# Fitting a nanobody to a zinc ribbon protein

How does a binder grip a surface that is both oily and polar? On this zinc ribbon domain-containing protein from Bacteroidota, helices and loops place leucine, isoleucine and phenylalanine among amides and charged groups. Covering the hydrocarbon is favorable, but any polar group that loses its water needs a new hydrogen-bond partner.

Target sequence: MDKELAKYIIKYYGGLLNDYERKAYQHILSMSKLGWRRKNKKLLKAYESKGWISTDPKVLELIKNGTEEFFRITAQRILNDHNEQIFINNCSKCKKLTRTPEARQCRHCGNKWFDESKPE

Starting nanobody: QVQLQESGGGLVQAGGSLRLSCAASGRTSDLLEMGWFRQAPGKEREFVAAVLVNYGFTYYADSVKGRFTISRDNAKNTVFLQMNSLKPEDTAVYYCAGITDRRVRRSPESVDYWGKGTQVTVSS

In silico complex, binder last:
Amino acid sequence: MDKELAKYIIKYYGGLLNDYERKAYQHILSMSKLGWRRKNKKLLKAYESKGWISTDPKVLELIKNGTEEFFRITAQRILNDHNEQIFINNCSKCKKLTRTPEARQCRHCGNKWFDESKPE
Amino acid sequence: QVQLQESGGGLVQAGGSLRLSCAASGRTSDLLEMGWFRQAPGKEREFVAAVLVNYGFTYYADSVKGRFTISRDNAKNTVFLQMNSLKPEDTAVYYCAGITDRRVRRSPESVDYWGKGTQVTVSS
């Protein structure tokens, strides 16, 4: 499963996350930011009170198998439910994923596309 | 150029299963997406399922979710459609589709290459 495409979808189409997925994603980001400090129970409780981490079993279920699995499953759900709203911006020359849906230059091969109405 | 060849169609009773295959040949490195469409008599060709070839992600029409599974073999030039719990309304000619440029879309107009089609008939 391609990690770059999963991250691309969640980053640029994050409005398509459901409420539990959004809370799970925030939880992942917050726990990463905490690092070793996530052993501090008082700090975790402060983060929970601010909504930056979750104790909701439905949220924790989404991330129980790790971050990479969460991204894969969530990107797959978004494609299943909303594929018509997702633009996967592949370079027309090398076929690799560009940095953003709006990119007009490939970061891999340098190809540029001058037709602003559609990427090629 | 890409050539697509379907196989595996046939007659099956409702509730049964079939597995369709689509072998791609030629300039297959240009393919970003492979999938299946179907056309019942008197109806427009409609989307069934697709796989994003280089990414492994899949998506399905609502009418087949949970019953059909699209997959690719390790050689990456063949896609399969496993059709389970078949219904009479699944009766159609099934067409393999290849897309070289890039939107995740469920429209026949986005398809660059079509196979010849394989008949699937589901009897009650």

Every structure and outcome here comes from computer prediction, with nothing measured at the bench. Residues are numbered sequentially along each chain, without an antibody numbering scheme.

The nanobody meets the target mainly through its binding loops CDR2 and CDR3. Each candidate mutates the nanobody and is compared with the parent sequence, the best design up to that point.

## 1. What happens with isoleucine in place of Leu52 and lysine in place of Arg102?

Prediction: The pair is expected to be damaging. In the parent, Leu52 of CDR2 only grazes the target's Leu5, Leu79 and Ile88, while Arg102 of CDR3 brushes its Ile88 and Asn90. Both swaps look conservative, yet the candidate has no reliable pose, and neither can be singled out.

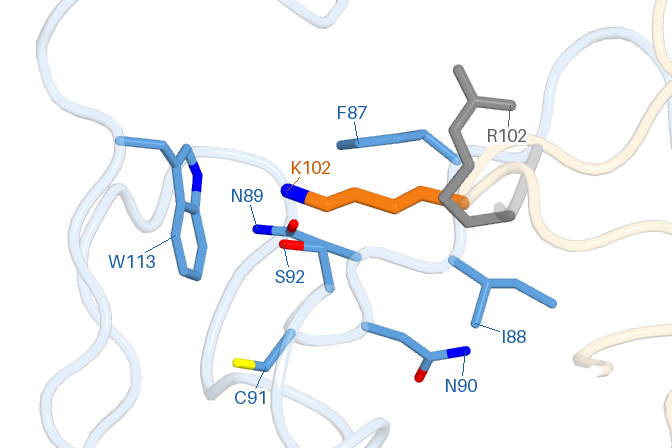
Lysine in place of Arg102 near target Phe87, Ile88, Asn89 and Asn90, with the old side chain gray, the new one orange and target residues blue. Throughout, dashed lines are the polar contacts of just the one model drawn; the description keeps to bonds found in a majority of the models.

## 2. How does valine in place of Gly56 fare?

Prediction: It is modelled as severely damaging, leaving no dependable pose. Gly56 makes only glancing contact with the target's Met1. Glycine permits backbone angles that branched valine resists, so CDR2 may need it to turn properly.

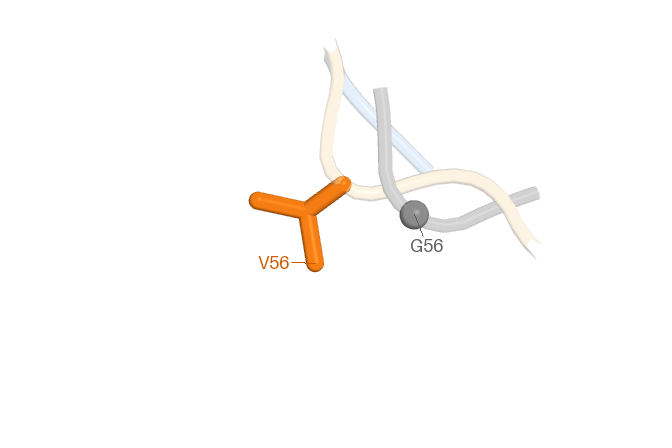
Valine in place of Gly56, with no target residue near enough to draw.

## 3. What about phenylalanine in place of Tyr59 and tyrosine in place of Arg103?

Prediction: This candidate is predicted to bind more tightly and becomes the parent sequence. Position 59 in CDR2 sheds its hydroxyl and trades the target's polar Asn83 for Leu79, a natural partner for a plain ring.

In CDR3, Arg103 rested only against the target's Phe87. Tyr103 spreads over target residues Glu84 through Phe87, reaches Pro119 and Glu120, and hydrogen-bonds to the Pro119 backbone. Its neighbor Arg102 gains hydrogen bonds to the target's Asn89 and the backbone of Asn90.

Elsewhere, nanobody Tyr55 picks up target Ile88 as nanobody Val104 releases it, and the hydrogen bonds from Tyr55 and Lys65 to target Asn90 and Asn80, respectively, disappear. Either mutation, or both, could drive the improvement.

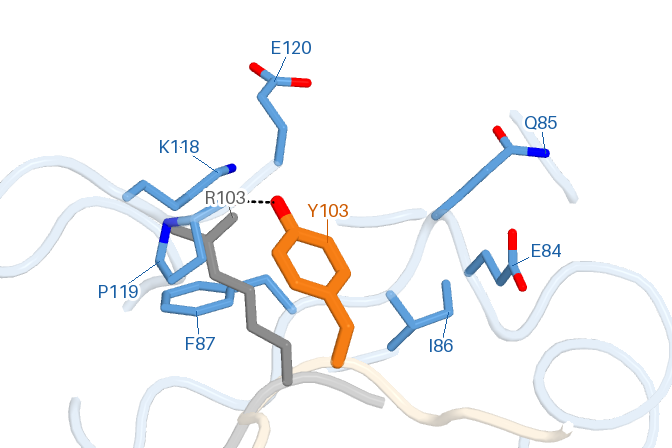
Tyrosine in place of Arg103, with target Glu84 through Phe87, Pro119 and Glu120.

## 4. What follows from lysine in place of Arg102 and leucine in place of Tyr103?

Prediction: Much weaker binding is expected. Arg102 lay against the target's Phe87 and hydrogen-bonded along Ile88, Asn89 and Asn90, whereas Lys102 holds no lasting contact. Leu103 touches only target Ile88, giving up tyrosine's broad footprint, and the salt bridge from nanobody Asp30 to target Lys95 also goes. Keeping the charge at 102 and some hydrophobic bulk at 103 appears insufficient.

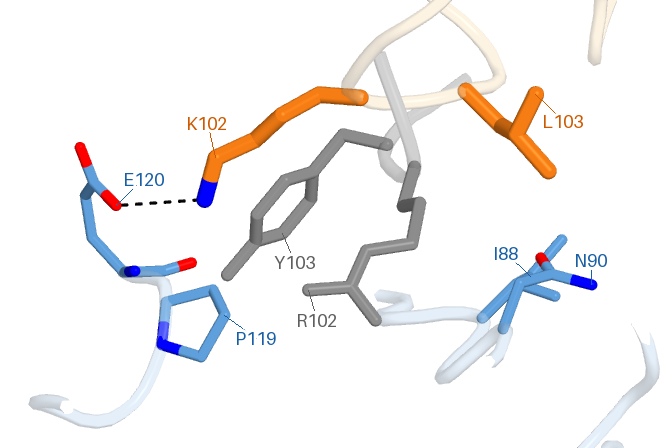
Lysine in place of Arg102 and leucine in place of Tyr103 near target Ile88, Asn90, Pro119 and Glu120, with the old binder overlaid on the new pose.

## 5. What does tyrosine in place of Phe57 do?

Prediction: The added hydroxyl is predicted to be highly damaging. Phe57 of CDR2 sits in a largely nonpolar patch formed by the target's Met1, Leu5, Ala6, Ala75, Gln76 and Leu79. Tyr57 keeps all but Ala6, too small a difference to explain the result. Possibly the hydroxyl crowds the patch or loses water without finding a partner.

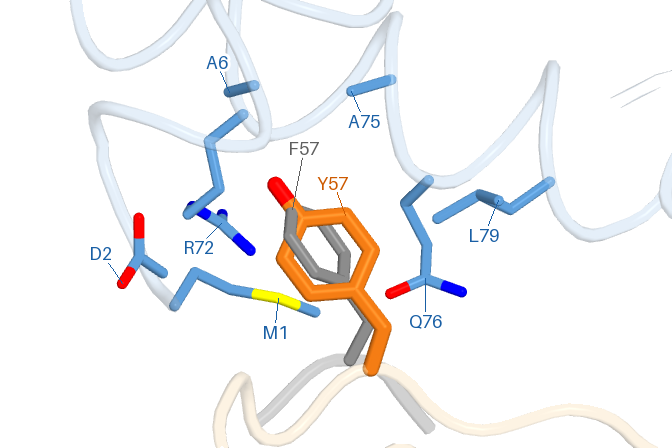
Tyrosine in place of Phe57, with target Met1, Ala6, Ala75, Gln76 and Leu79.

## 6. What comes of isoleucine in place of Tyr55?

Prediction: Computed binding is far weaker, and no convincing pose emerges. Tyr55 of CDR2 lies against the target's Asp2, Leu5 and Ile88, with a backbone-to-backbone hydrogen bond to Asp2. Shorter, branched isoleucine probably cannot span these separate stretches of the target.

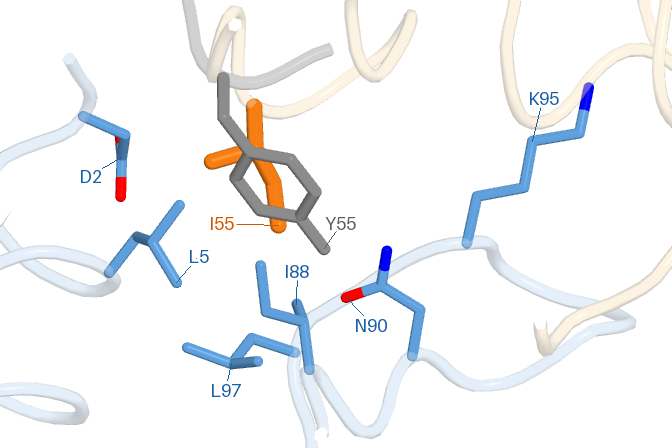
Isoleucine in place of Tyr55, with target Asp2, Leu5, Ile88 and Asn90.

## 7. How about tyrosine in place of both Phe57 and Phe59?

Prediction: Together they are predicted to be very damaging, with no trustworthy pose. Both parent rings touch the target's Leu79, and both now carry a polar tip. Tyr57 was already costly alone, so this says little about Tyr59.

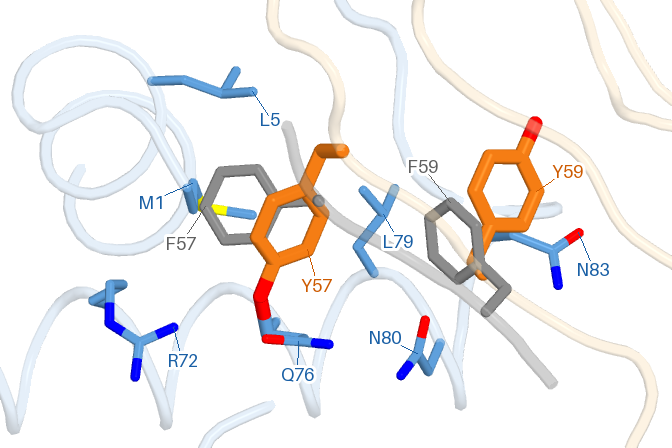
Tyrosine in place of Phe57 and Phe59, with target Leu5, Gln76, Leu79 and Asn83.

## 8. What changes with serine in place of Glu109?

Prediction: The candidate is expected to bind more weakly. Neither side chain at this CDR3 position keeps a steady hold on the target. However, nanobody Tyr103 loses target Gln85, and nanobody Arg106 loses its hydrogen bond to the target's Asn80 backbone. Glu109 may help organize this arginine-rich loop from within.

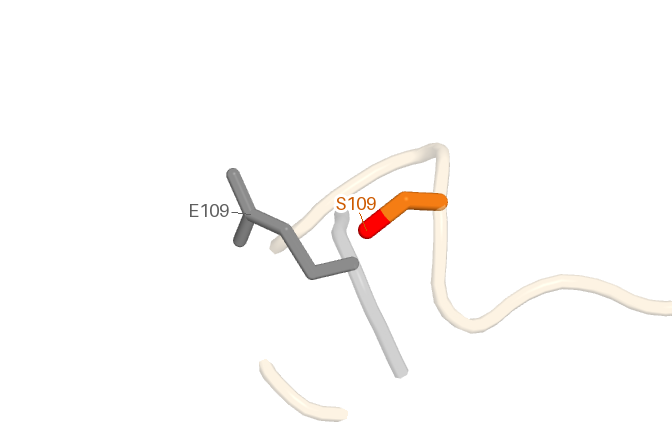
Serine in place of Glu109, with no target residue close enough to show.

## 9. What happens with phenylalanine in place of Leu52 and isoleucine in place of Phe59?

Prediction: The model finds this strongly damaging and cannot place the nanobody with confidence. In the parent, Phe59 leans on the target's Leu79 and Leu52 skims it. Both positions stay hydrophobic, so shape is the likelier issue: a ring may crowd 52, or isoleucine may fall short at 59.

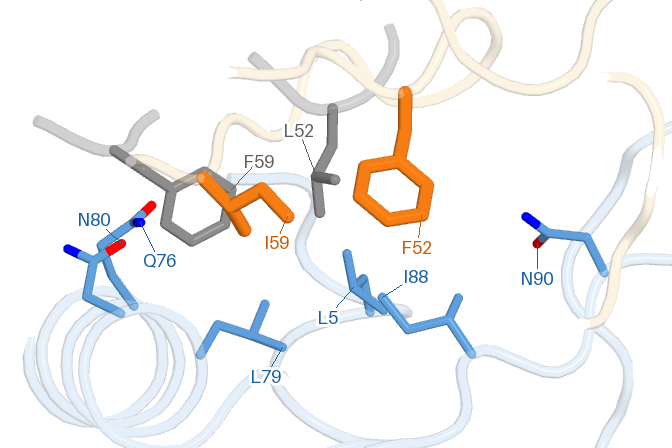
Phenylalanine in place of Leu52 and isoleucine in place of Phe59, with target Leu5, Leu79 and Ile88.

## 10. How do leucine in place of Phe57 and asparagine in place of Arg102 fare?

Prediction: The pair is predicted to bind far more weakly, without a credible pose. Leucine offers less surface to the patch around target Leu5 and Leu79, and asparagine lacks arginine's reach along target Phe87 to Asn90. Either change might be enough.

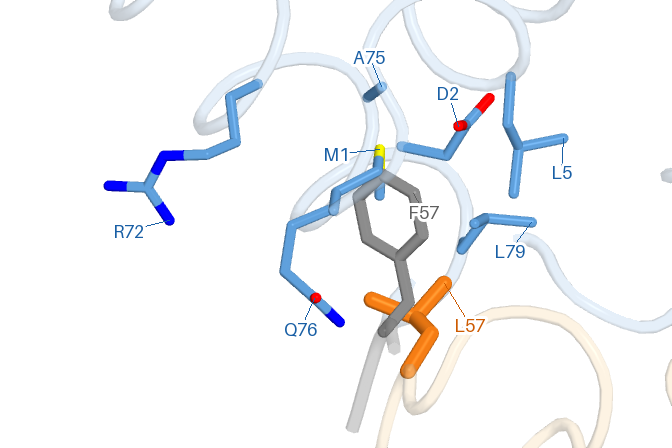
Leucine in place of Phe57, with target Met1, Leu5, Ala75, Gln76 and Leu79.

## 11. What about isoleucine in place of Leu52 and serine in place of Thr58?

Prediction: These mutations are modelled as highly damaging, and the pose becomes uncertain. Thr58 hydrogen-bonds to the target's Gln76 through its backbone, which serine could also do, and Leu52 has little target contact. The contacts offer no explanation, though altered branching could reshape CDR2.

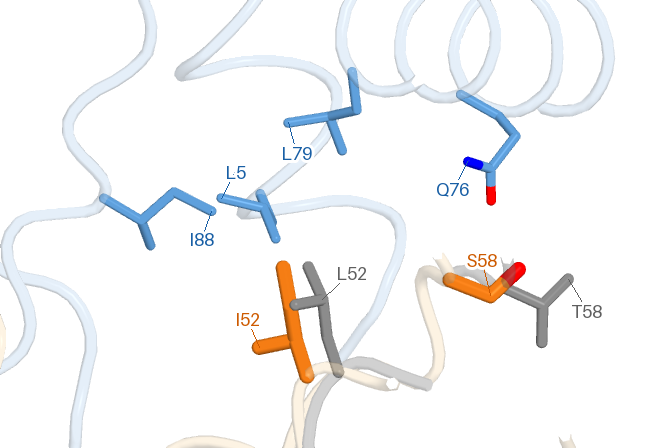
Isoleucine in place of Leu52 and serine in place of Thr58, with target Leu5, Gln76, Leu79 and Ile88.

## 12. What results from tyrosine in place of Leu52 and serine in place of Arg102?

Prediction: Binding is expected to be much weaker, with no settled pose. Tyrosine brings bulk and a hydroxyl near the target's oily Leu5, Leu79 and Ile88. Serine is probably too short to reproduce arginine's contacts with target Phe87 and Asn89. Their effects cannot be separated.

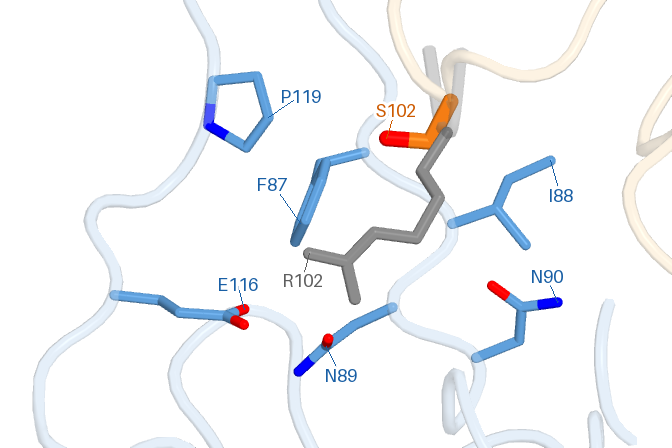
Serine in place of Arg102 near target Phe87 through Asn90, with the candidate overlaid on the parent's pose.

## 13. What does asparagine in place of Arg106 do?

Prediction: A large loss of binding is computed, and no reliable pose remains. Arg106 of CDR3 rests on the target's Asn83 and hydrogen-bonds to the backbone of Leu79 and Asn80, near the end of a helix. Exposed carbonyls there should suit a long, positive donor, whereas asparagine is short and neutral.

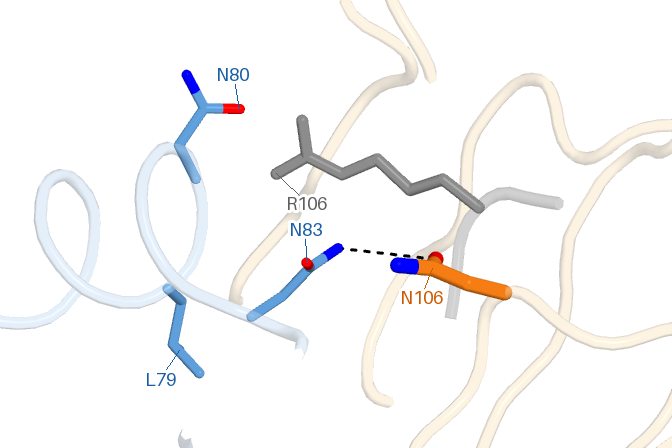
Asparagine in place of Arg106, with target Leu79, Asn80 and Asn83.

## 14. How about isoleucine in place of Leu52 and serine in place of Phe59?

Prediction: The combination is predicted to be severely damaging and yields no clear pose. Serine removes the ring that covers the target's Leu79. That is a plausible cost, but Ile52 also appears in candidates 1 and 11 and may contribute.

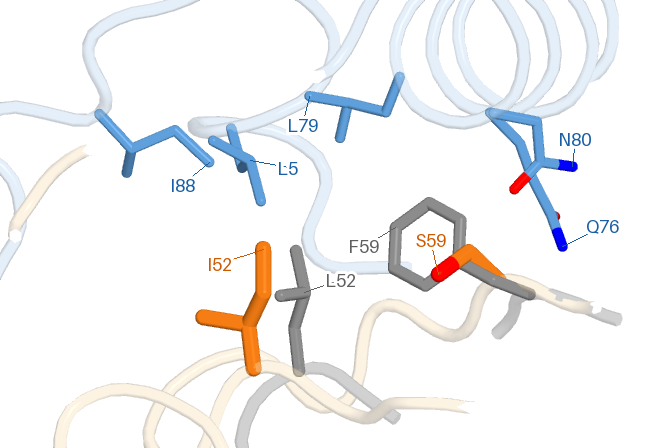
Isoleucine in place of Leu52 and serine in place of Phe59, with target Leu5, Leu79 and Ile88.

## 15. What comes of tyrosine in place of Phe59 and lysine in place of Arg102?

Prediction: This candidate is modelled to bind far more weakly, with no dependable pose. A hydroxyl returns to the ring beside target Leu79, while lysine lacks the flat, multi-donor guanidinium group that arginine offers around target Asn89. Either could be responsible.

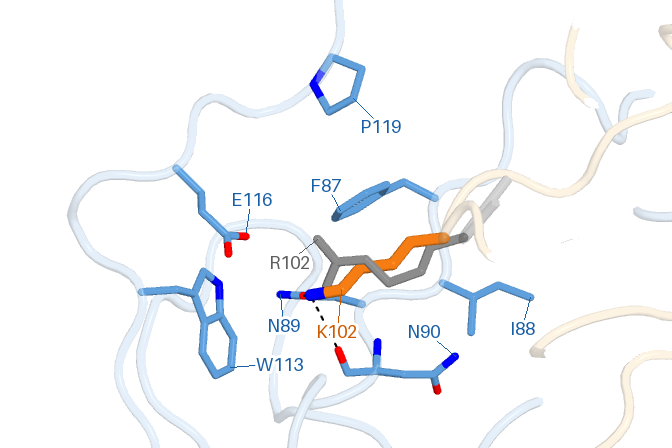
Lysine in place of Arg102, with target Phe87, Ile88, Asn89 and Asn90.

## 16. What changes with histidine in place of Val104?

Prediction: The mutation is predicted to be advantageous, and this candidate becomes the parent sequence. Like valine, His104 of CDR3 lies against the target's Asn83 and hydrogen-bonds to it through its own backbone. A polar ring may suit that amide better.

Nanobody Arg102 adds packing against target Asn90 and Tyr55 regains its hydrogen bond to the same residue, while Tyr103 leaves target Gln85. Both gains also occur in candidate 5, so the contacts do not fully explain the improvement.

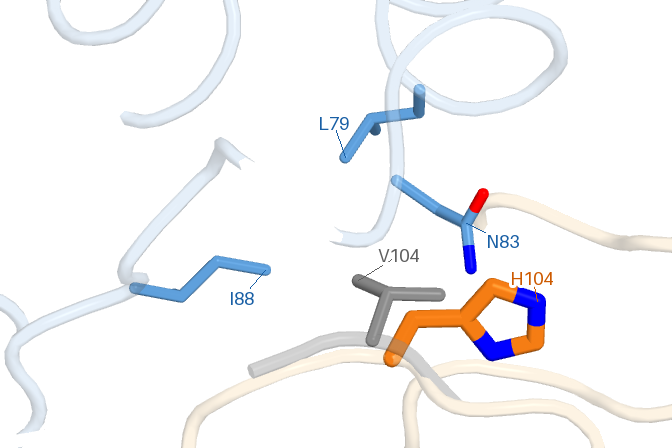
Histidine in place of Val104, with target Leu79, Asn83 and Ile88.

## 17. How does isoleucine in place of Arg102 fare?

Prediction: It is expected to be very damaging, leaving no convincing pose. Arg102 lies along the target's Phe87, Asn89 and Asn90, hydrogen-bonding to Asn89 and the backbones of Ile88 and Asn90. Isoleucine has neither its length nor its polar end. Changed alone here, the position appears important in its own right.

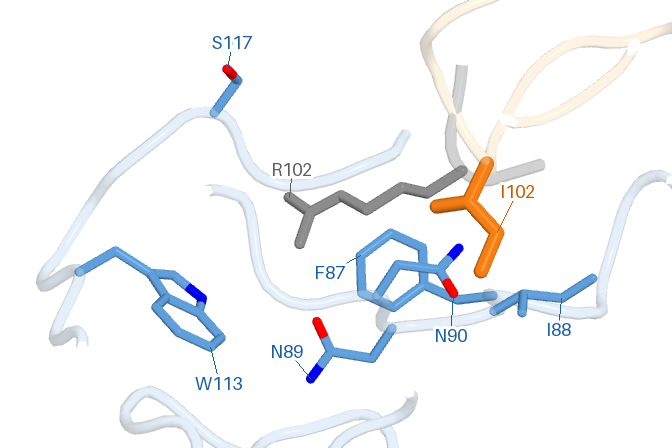
Isoleucine in place of Arg102 near target Phe87 through Asn90, with the candidate overlaid on the parent's pose.

## What this target wants

The best design is candidate 16, which carries phenylalanine in place of Tyr59, tyrosine in place of Arg103 and histidine in place of Val104. It has a confidently modelled interface and is predicted to bind much more tightly than the starting nanobody.

Final sequence: QVQLQESGGGLVQAGGSLRLSCAASGRTSDLLEMGWFRQAPGKEREFVAAVLVNYGFTFYADSVKGRFTISRDNAKNTVFLQMNSLKPEDTAVYYCAGITDRYHRRSPESVDYWGKGTQVTVSS

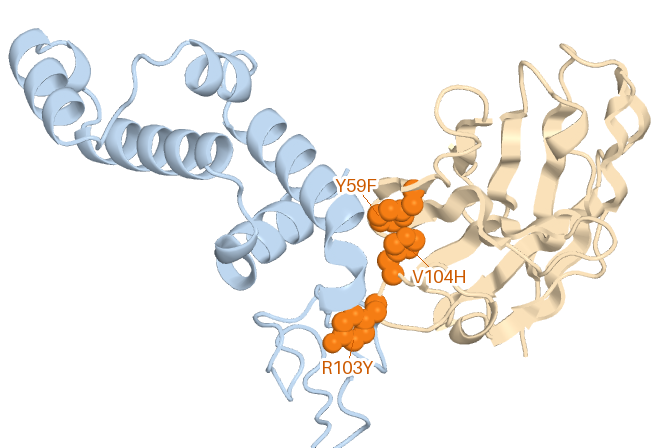
The final complex, with the target pale blue, the nanobody pale orange and side chains that differ from the start as orange spheres.

In CDR2, the predictions favor aromatic rings over the target's nonpolar surface: Tyr55 across target Asp2, Leu5 and Ile88, Phe57 against Met1, Leu5, Ala75 and Leu79, and Phe59 on Leu79. They disfavor a hydroxyl at 57, isoleucine at 55 and valine at 56. Leu52 is safest kept, although it is never changed alone.

In CDR3, they favor side chains that combine packing with polarity. Arg102 follows the target's loop from Phe87 to Asn90, Tyr103 bridges its Phe87 and Pro119, His104 meets its Asn83, and Arg106 reaches its Asn80 backbone. The evidence for Phe59 and Tyr103 comes only from paired mutations. From CDR1, Asp30 and Leu32 complete the interface at target Lys95.

The predictions argue against shortening Arg102 or Arg106, and against assuming that residues with little target contact, such as the nanobody's Gly56 and Glu109, are free to change.